# Design review: a minibinder against biotin carboxyl carrier protein

The starting design was a 65-residue minibinder that laid two helices across the strands and neighbouring loops of its target, the biotin carboxyl carrier protein of acetyl-CoA carboxylase from Actinomycetes. All structures and binding outcomes here were computed, and none was measured in an assay.

Target sequence: MNGAGGDITDADVAIVTAPIVGTFYHAPEPGAEPFVAVGNVIDAGATIGIIEAMKLLNPVTADIGGTVARICVGNGEAVEFDQVLVEIAP

Starting design: SEEERRERMRRIFDLLIRQGDAVNARALLDNLRRVLREASPAMRPKFEEMVRDFERELAALRRRQ

Computed backbone of the complex, before any changes:
Amino acid sequence: MNGAGGDITDADVAIVTAPIVGTFYHAPEPGAEPFVAVGNVIDAGATIGIIEAMKLLNPVTADIGGTVARICVGNGEAVEFDQVLVEIAP
Amino acid sequence: SEEERRERMRRIFDLLIRQGDAVNARALLDNLRRVLREASPAMRPKFEEMVRDFERELAALRRRQ
């Protein structure tokens, strides 16, 4: 049992979920740098991706800042409402 | 600080390895390599050591998958 002091656990991770059904993209356009990468520090309000639904682009933002721990959905993959997209270690 | 960043990256990598998440673990290793290229002289050896550690741990995970 390791308690105090440094381990990041699943309980300490914030999530960003899909607000709509659509196709998730990591970058603003093909070939561009991704909005975020695993290991990057981001501020609250940062854009972490976009969801295309019916040819409209919906930016997805993080409510809190921290270090991006996981990107849970591949570029160009379909997502459902409330699907976890990104995990952030505050 | 660079030391705080190193510590956070170690903790995240450990979590990813425990979860068996080779894709995101590789992504973090790629990020760490970028960090190493810009590291201060004082921190460079510590980041170099971490890159080597991550490479070994990721290779071990991939052999199990």

On the binder's first helix, I12 nestled among target I8, T67, A69 and A89, and L16 rested against target R70. Around them, binder R8 hydrogen-bonded to target T67, R11 to the backbone of target G6, and Q19 to target D10. From the connecting loop, binder D21 formed a salt bridge with target R70.

On the second helix, binder N24, A27 and L28 gathered around target V38. N24 also lay against target R70 and hydrogen-bonded to the backbone of target I71. Binder N31 covered target G39 and hydrogen-bonded to target N40 and the V38 backbone.

Each variant made one edit to the parent sequence, meaning the best design up to that point, and was compared with it.

## R18E

With R18E, the binder was predicted to hold the target more loosely. The arginine, late in the first helix, had only grazed target I8, and the glutamate made no lasting contact. Those contacts explain little, though a negative charge may have been unwelcome near the target's acidic D7 and D10.

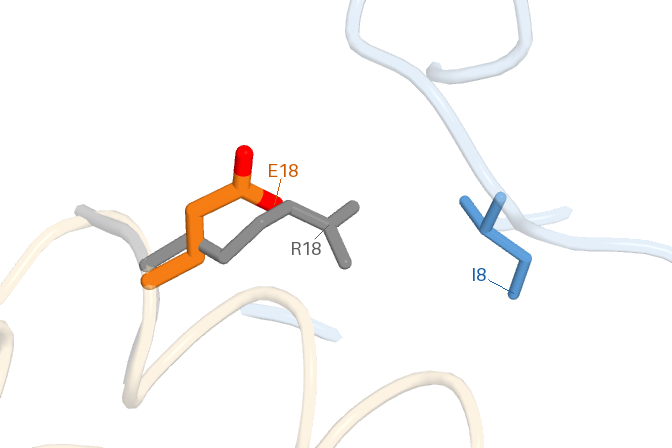
R18E beside target I8, with the old side chain in gray, the new one in orange and the target in blue. Dashes in these pictures mark polar contacts in a single prediction; the text follows the consensus of the predictions, so the two can differ.

## N24L

Predicted affinity fell sharply with N24L. On the second helix, the asparagine had fitted against target V38 and R70 while bonding to the I71 backbone, and the variant could not be placed reliably on the target. Leucine is similar in size but has no amide, so the missing hydrogen bond was a likely cause.

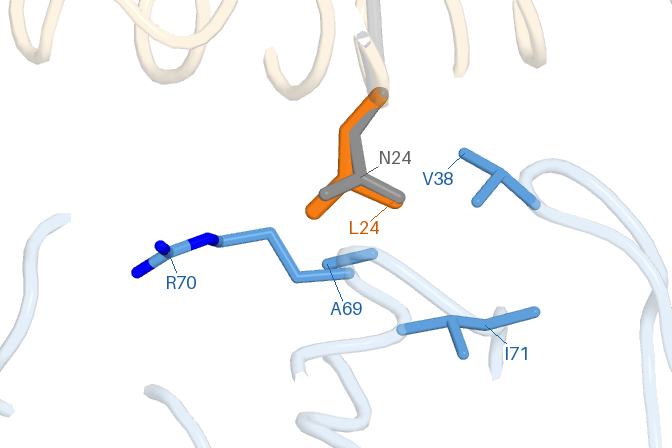
N24L laid onto the parent's pose, with target V38, A69, R70 and I71.

## R11N

The R11N variant was expected to bind about as well as the parent sequence. Asparagine kept the first helix's hydrogen bond to the target G6 backbone and added contact with target I8, while binder R8 gained a bond to the target P90 backbone. A shorter polar residue apparently served here, but the added contacts brought no clear benefit, and R11 was kept.

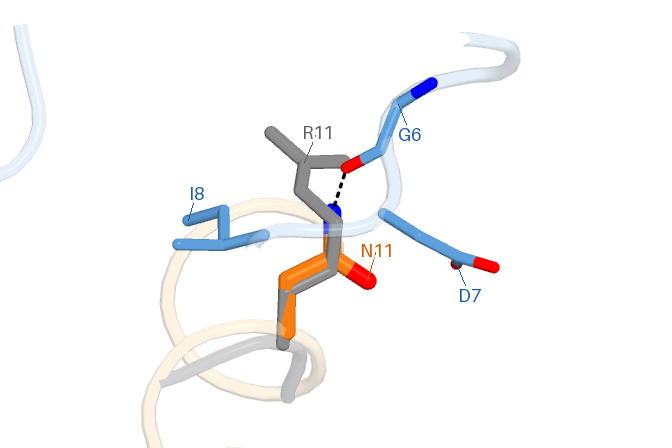
R11N beside target G6, D7 and I8.

## I12D

The binder carrying I12D was predicted to bind far more loosely. Isoleucine had reached from the first helix into the largely nonpolar patch of target I8, T67, A69 and A89, and with aspartate no dependable binding arrangement emerged. The edit probably both removed hydrophobic contact and put a charge where it would be costly to bury.

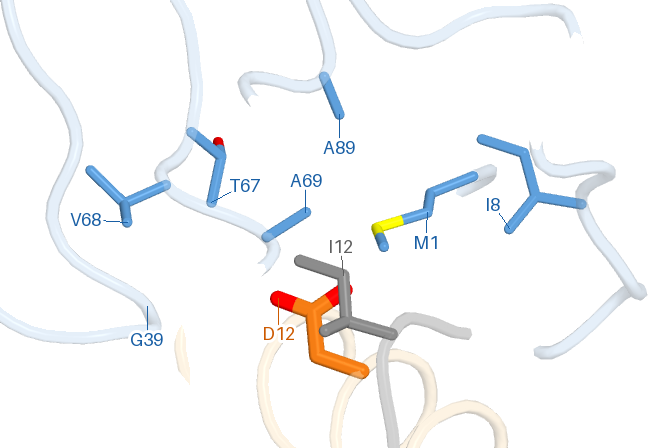
I12D with nearby target residues, including I8, T67, A69 and A89.

## L16F

For L16F, computed affinity was far lower. The leucine on the first helix had leaned on target R70, whereas the variant's position on the target was uncertain. An arginine's carbon stem offers a nonpolar surface, but the wide, rigid ring may have been the wrong shape to lie along it.

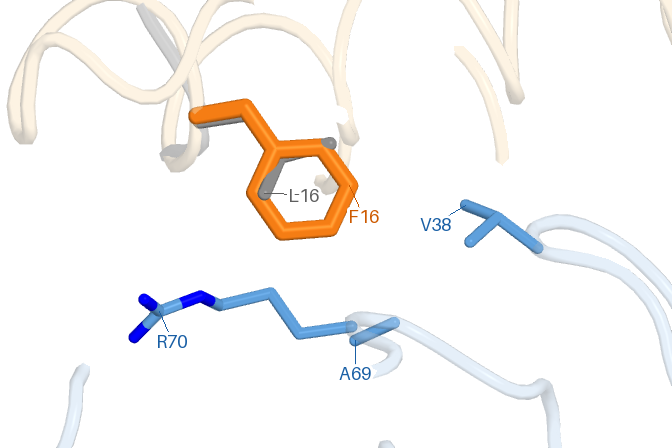
L16F laid onto the parent's pose, with target V38, A69 and R70.

## R5F

The R5F variant was expected to bind less avidly than the parent sequence. Near the start of the first helix, arginine had brushed target G39, and phenylalanine made only glancing contact with target G39 and V41. Binder M9 settled against target G39, but binder N31 lost its hydrogen bond to target N40. The ring seemed to disturb a useful polar contact without finding a surface of its own.

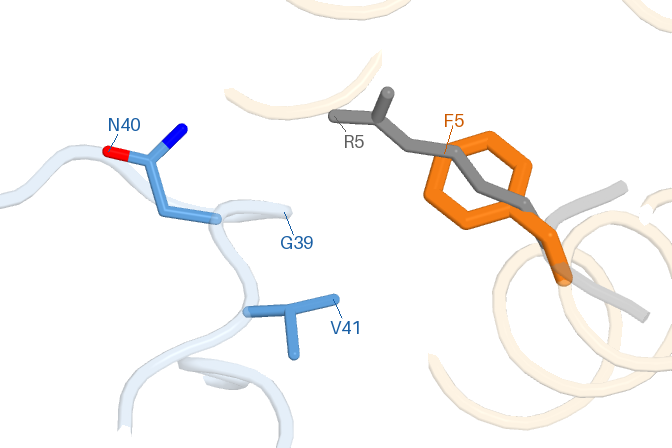
R5F beside target G39, N40 and V41.

## L36A

With L36A, modelled binding was looser. Neither side chain at this second-helix position made sustained contact with the target, yet binder N24 lost its packing against target V38. The effect was presumably indirect: leucine may have supported the binder's own fold and so helped position the interface.

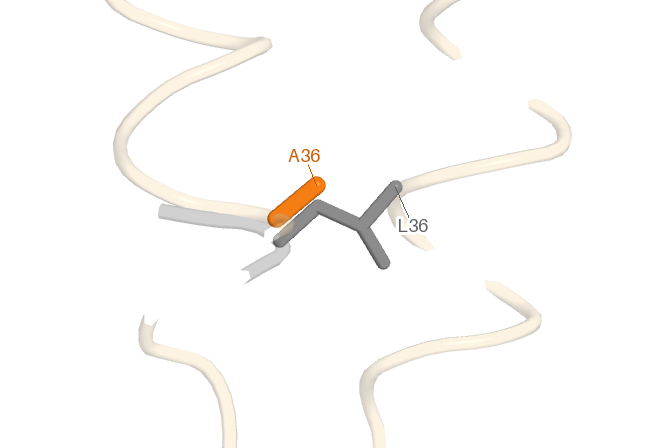
L36A, with no target residue close enough to be drawn.

## N31Y

Predicted affinity dropped steeply with N31Y. The asparagine had tied the second helix to target N40 and the V38 backbone while lying over G39, and the variant had no well-defined placement. Glycine lets a partner come very close to the backbone, which probably left too little room for tyrosine. Its distant hydroxyl was also unlikely to reproduce the amide's bonds.

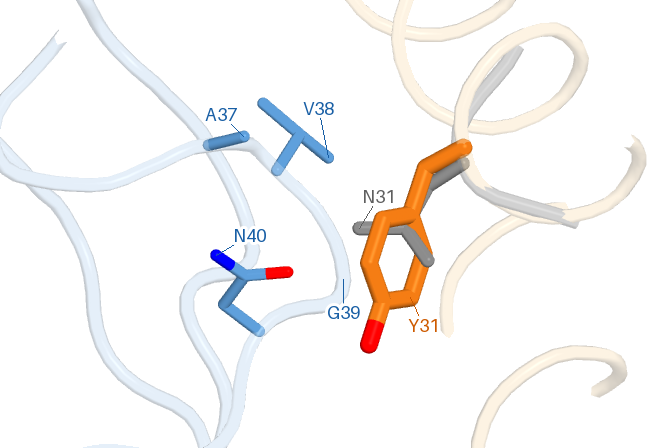
N31Y laid onto the parent's pose, with target A37, V38, G39 and N40.

## L28V

The L28V variant was expected to bind much less avidly than the parent sequence. Leucine on the second helix had pressed against target V38, and the valine version gave no trustworthy complex. Valine is also hydrophobic, but it is shorter and less favorable in a helix, so lost reach or a less stable helix could have been responsible.

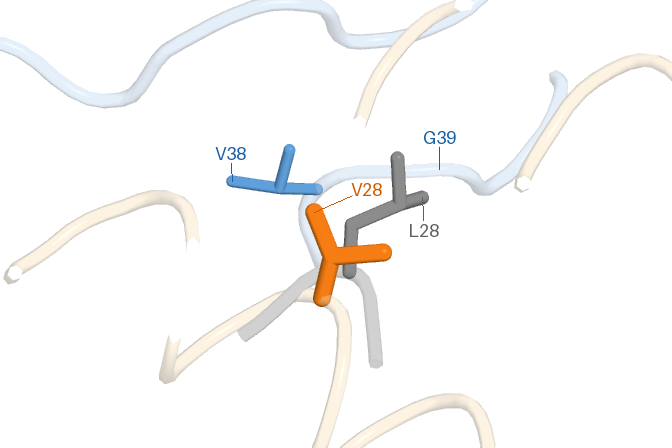
L28V beside target V38 and G39.

## R8Y

With R8Y, the binder was predicted to bind far more loosely. Arginine on the first helix had hydrogen-bonded to target T67, and the variant could not be located with any certainty. With no new contacts to inspect, one plausible reading was that a bulky, stiff ring fitted poorly against this target strand.

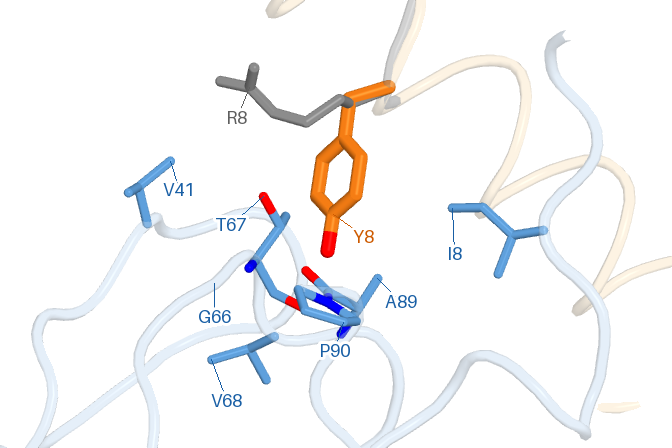
R8Y laid onto the parent's pose, with target residues including V41, T67, A89 and P90.

## L16I

Computed affinity was sharply down for L16I. Where leucine had rested on target R70, the isoleucine version found no reliable seat. The two residues differ only in where they branch. Together with L16F, this suggested that the first helix needed leucine's particular shape here, and that hydrophobicity alone was insufficient.

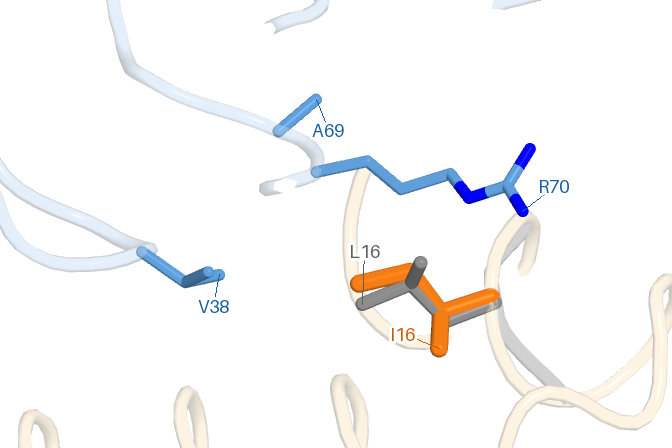
L16I laid onto the parent's pose, with target V38, A69 and R70.

## R8T

The R8T variant was expected to bind more avidly than the parent sequence. Threonine traded the arginine's hydrogen bond to target T67 for packing against the same residue, and binder R5 gained a hydrogen bond to the target G39 backbone. In contrast to tyrosine, a compact side chain may have let this end of the first helix sit more snugly. R8T was carried forward into the parent sequence.

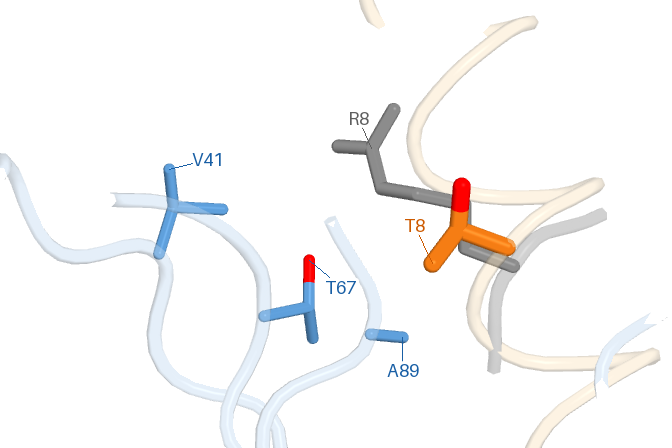
R8T beside target V41, T67 and A89.

## M9Q

Adding M9Q loosened predicted binding. Methionine and glutamine each only skimmed target G39 from the first helix, and the losses appeared elsewhere. Binder R5 and N31 lost their hydrogen bonds to the backbones of target G39 and V38, respectively, and binder N24 came away from target V38. The nonpolar methionine may have helped hold the two helices in position over this stretch.

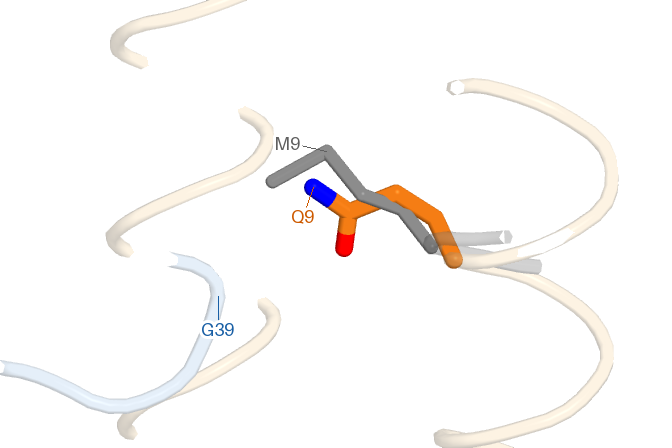
M9Q beside target G39.

## L15R

Predicted affinity rose with L15R. In the parent sequence, this first-helix leucine had touched target T9. Arginine instead lay against target I8 and V13 and formed salt bridges with target D10 and E87. The gain probably came from matching both features of this site, with a carbon stem for the nonpolar residues and a positive tip for the acids. L15R joined R8T in the parent sequence.

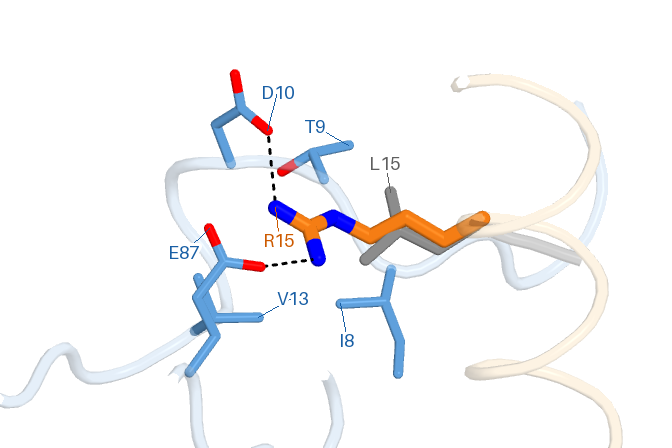
L15R among target I8, T9, D10, V13 and E87.

## N24W

The N24W variant was expected to bind far less avidly than the parent sequence. Asparagine had still been linking the second helix to target V38, R70 and the I71 backbone, and with tryptophan no credible bound arrangement was found. Bulk may have contributed, but the similar result with the smaller leucine pointed to a need for the amide's backbone hydrogen bond.

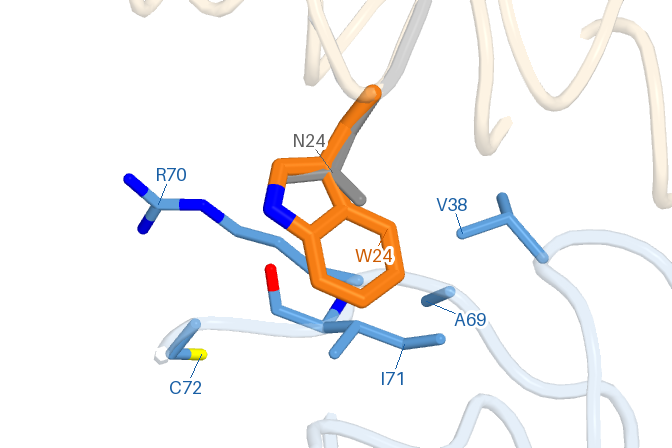
N24W laid onto the parent's pose, with target V38, A69, R70, I71 and C72.

## L16Q

With L16Q, the binder was predicted to hold the target more loosely. Glutamine replaced leucine's packing against target R70 with a hydrogen bond to the target A69 backbone, and binder N24 lost contact with target V38. Unlike the other edits at this first-helix position, it left a defined complex, but the new bond apparently did not repay the loss of leucine's fit.

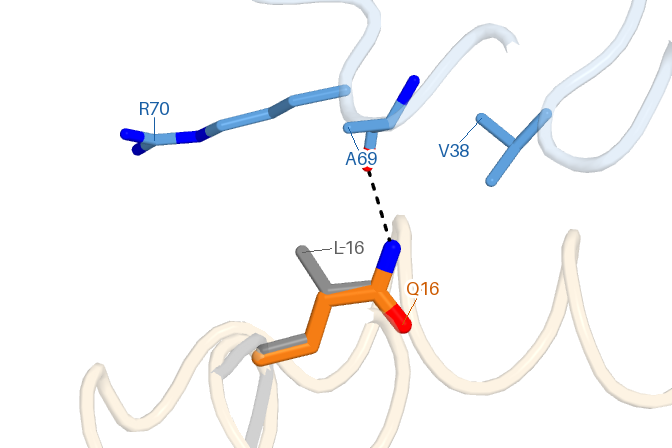
L16Q beside target V38, A69 and R70.

## The final design

The best design carried R8T and L15R. Its predicted binding was far better than that of the starting design, and its modelled interface was well defined.

Final sequence: SEEERRETMRRIFDRLIRQGDAVNARALLDNLRRVLREASPAMRPKFEEMVRDFERELAALRRRQ

The contacts of binder L16, D21 and the second helix were the same as at the start. Along the target's N-terminal stretch, binder R11 now lay against target G6 and I8, and binder R18 hydrogen-bonded to the I8 backbone. Target D10, originally partnered by binder Q19, was engaged by binder R15.

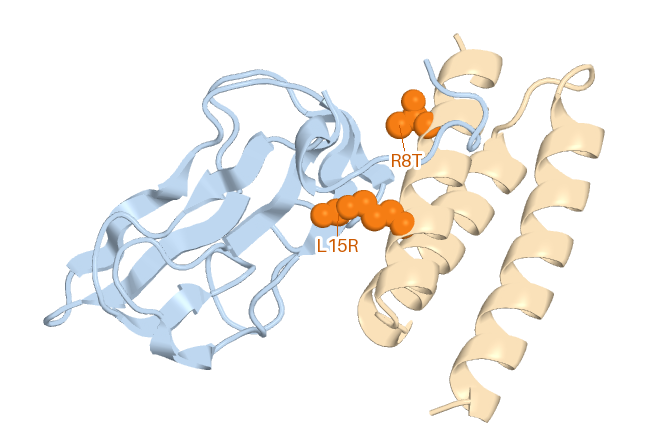
The whole final complex, with the target in pale blue, the binder in pale orange and the R8T and L15R side chains as orange spheres.

## What this target wants from a binder

The predictions favored a closely fitted nonpolar center: binder I12 on target T67, A69 and A89, binder L16 on target R70, and binder A27 and L28 on target V38. Beside it, they favored asparagines at binder positions 24 and 31, small amides able to bond to the target's backbone. The salt bridge from binder D21 to target R70 was present in both the starting and final designs, though neither D21 nor A27 was tested by an edit.

The predicted gains came on the first helix, from a compact threonine at position 8 against target T67 and an arginine at position 15 reaching target D10 and E87. Binder position 11 accepted either arginine or asparagine.

The predictions disfavored aromatic rings at binder positions 5, 8, 16, 24 and 31, negative charge at 12 and 18, and even conservative replacements for the leucines at 16 and 28. They also favored keeping binder M9 and L36, which made little or no contact with the target but appeared to support the residues that did.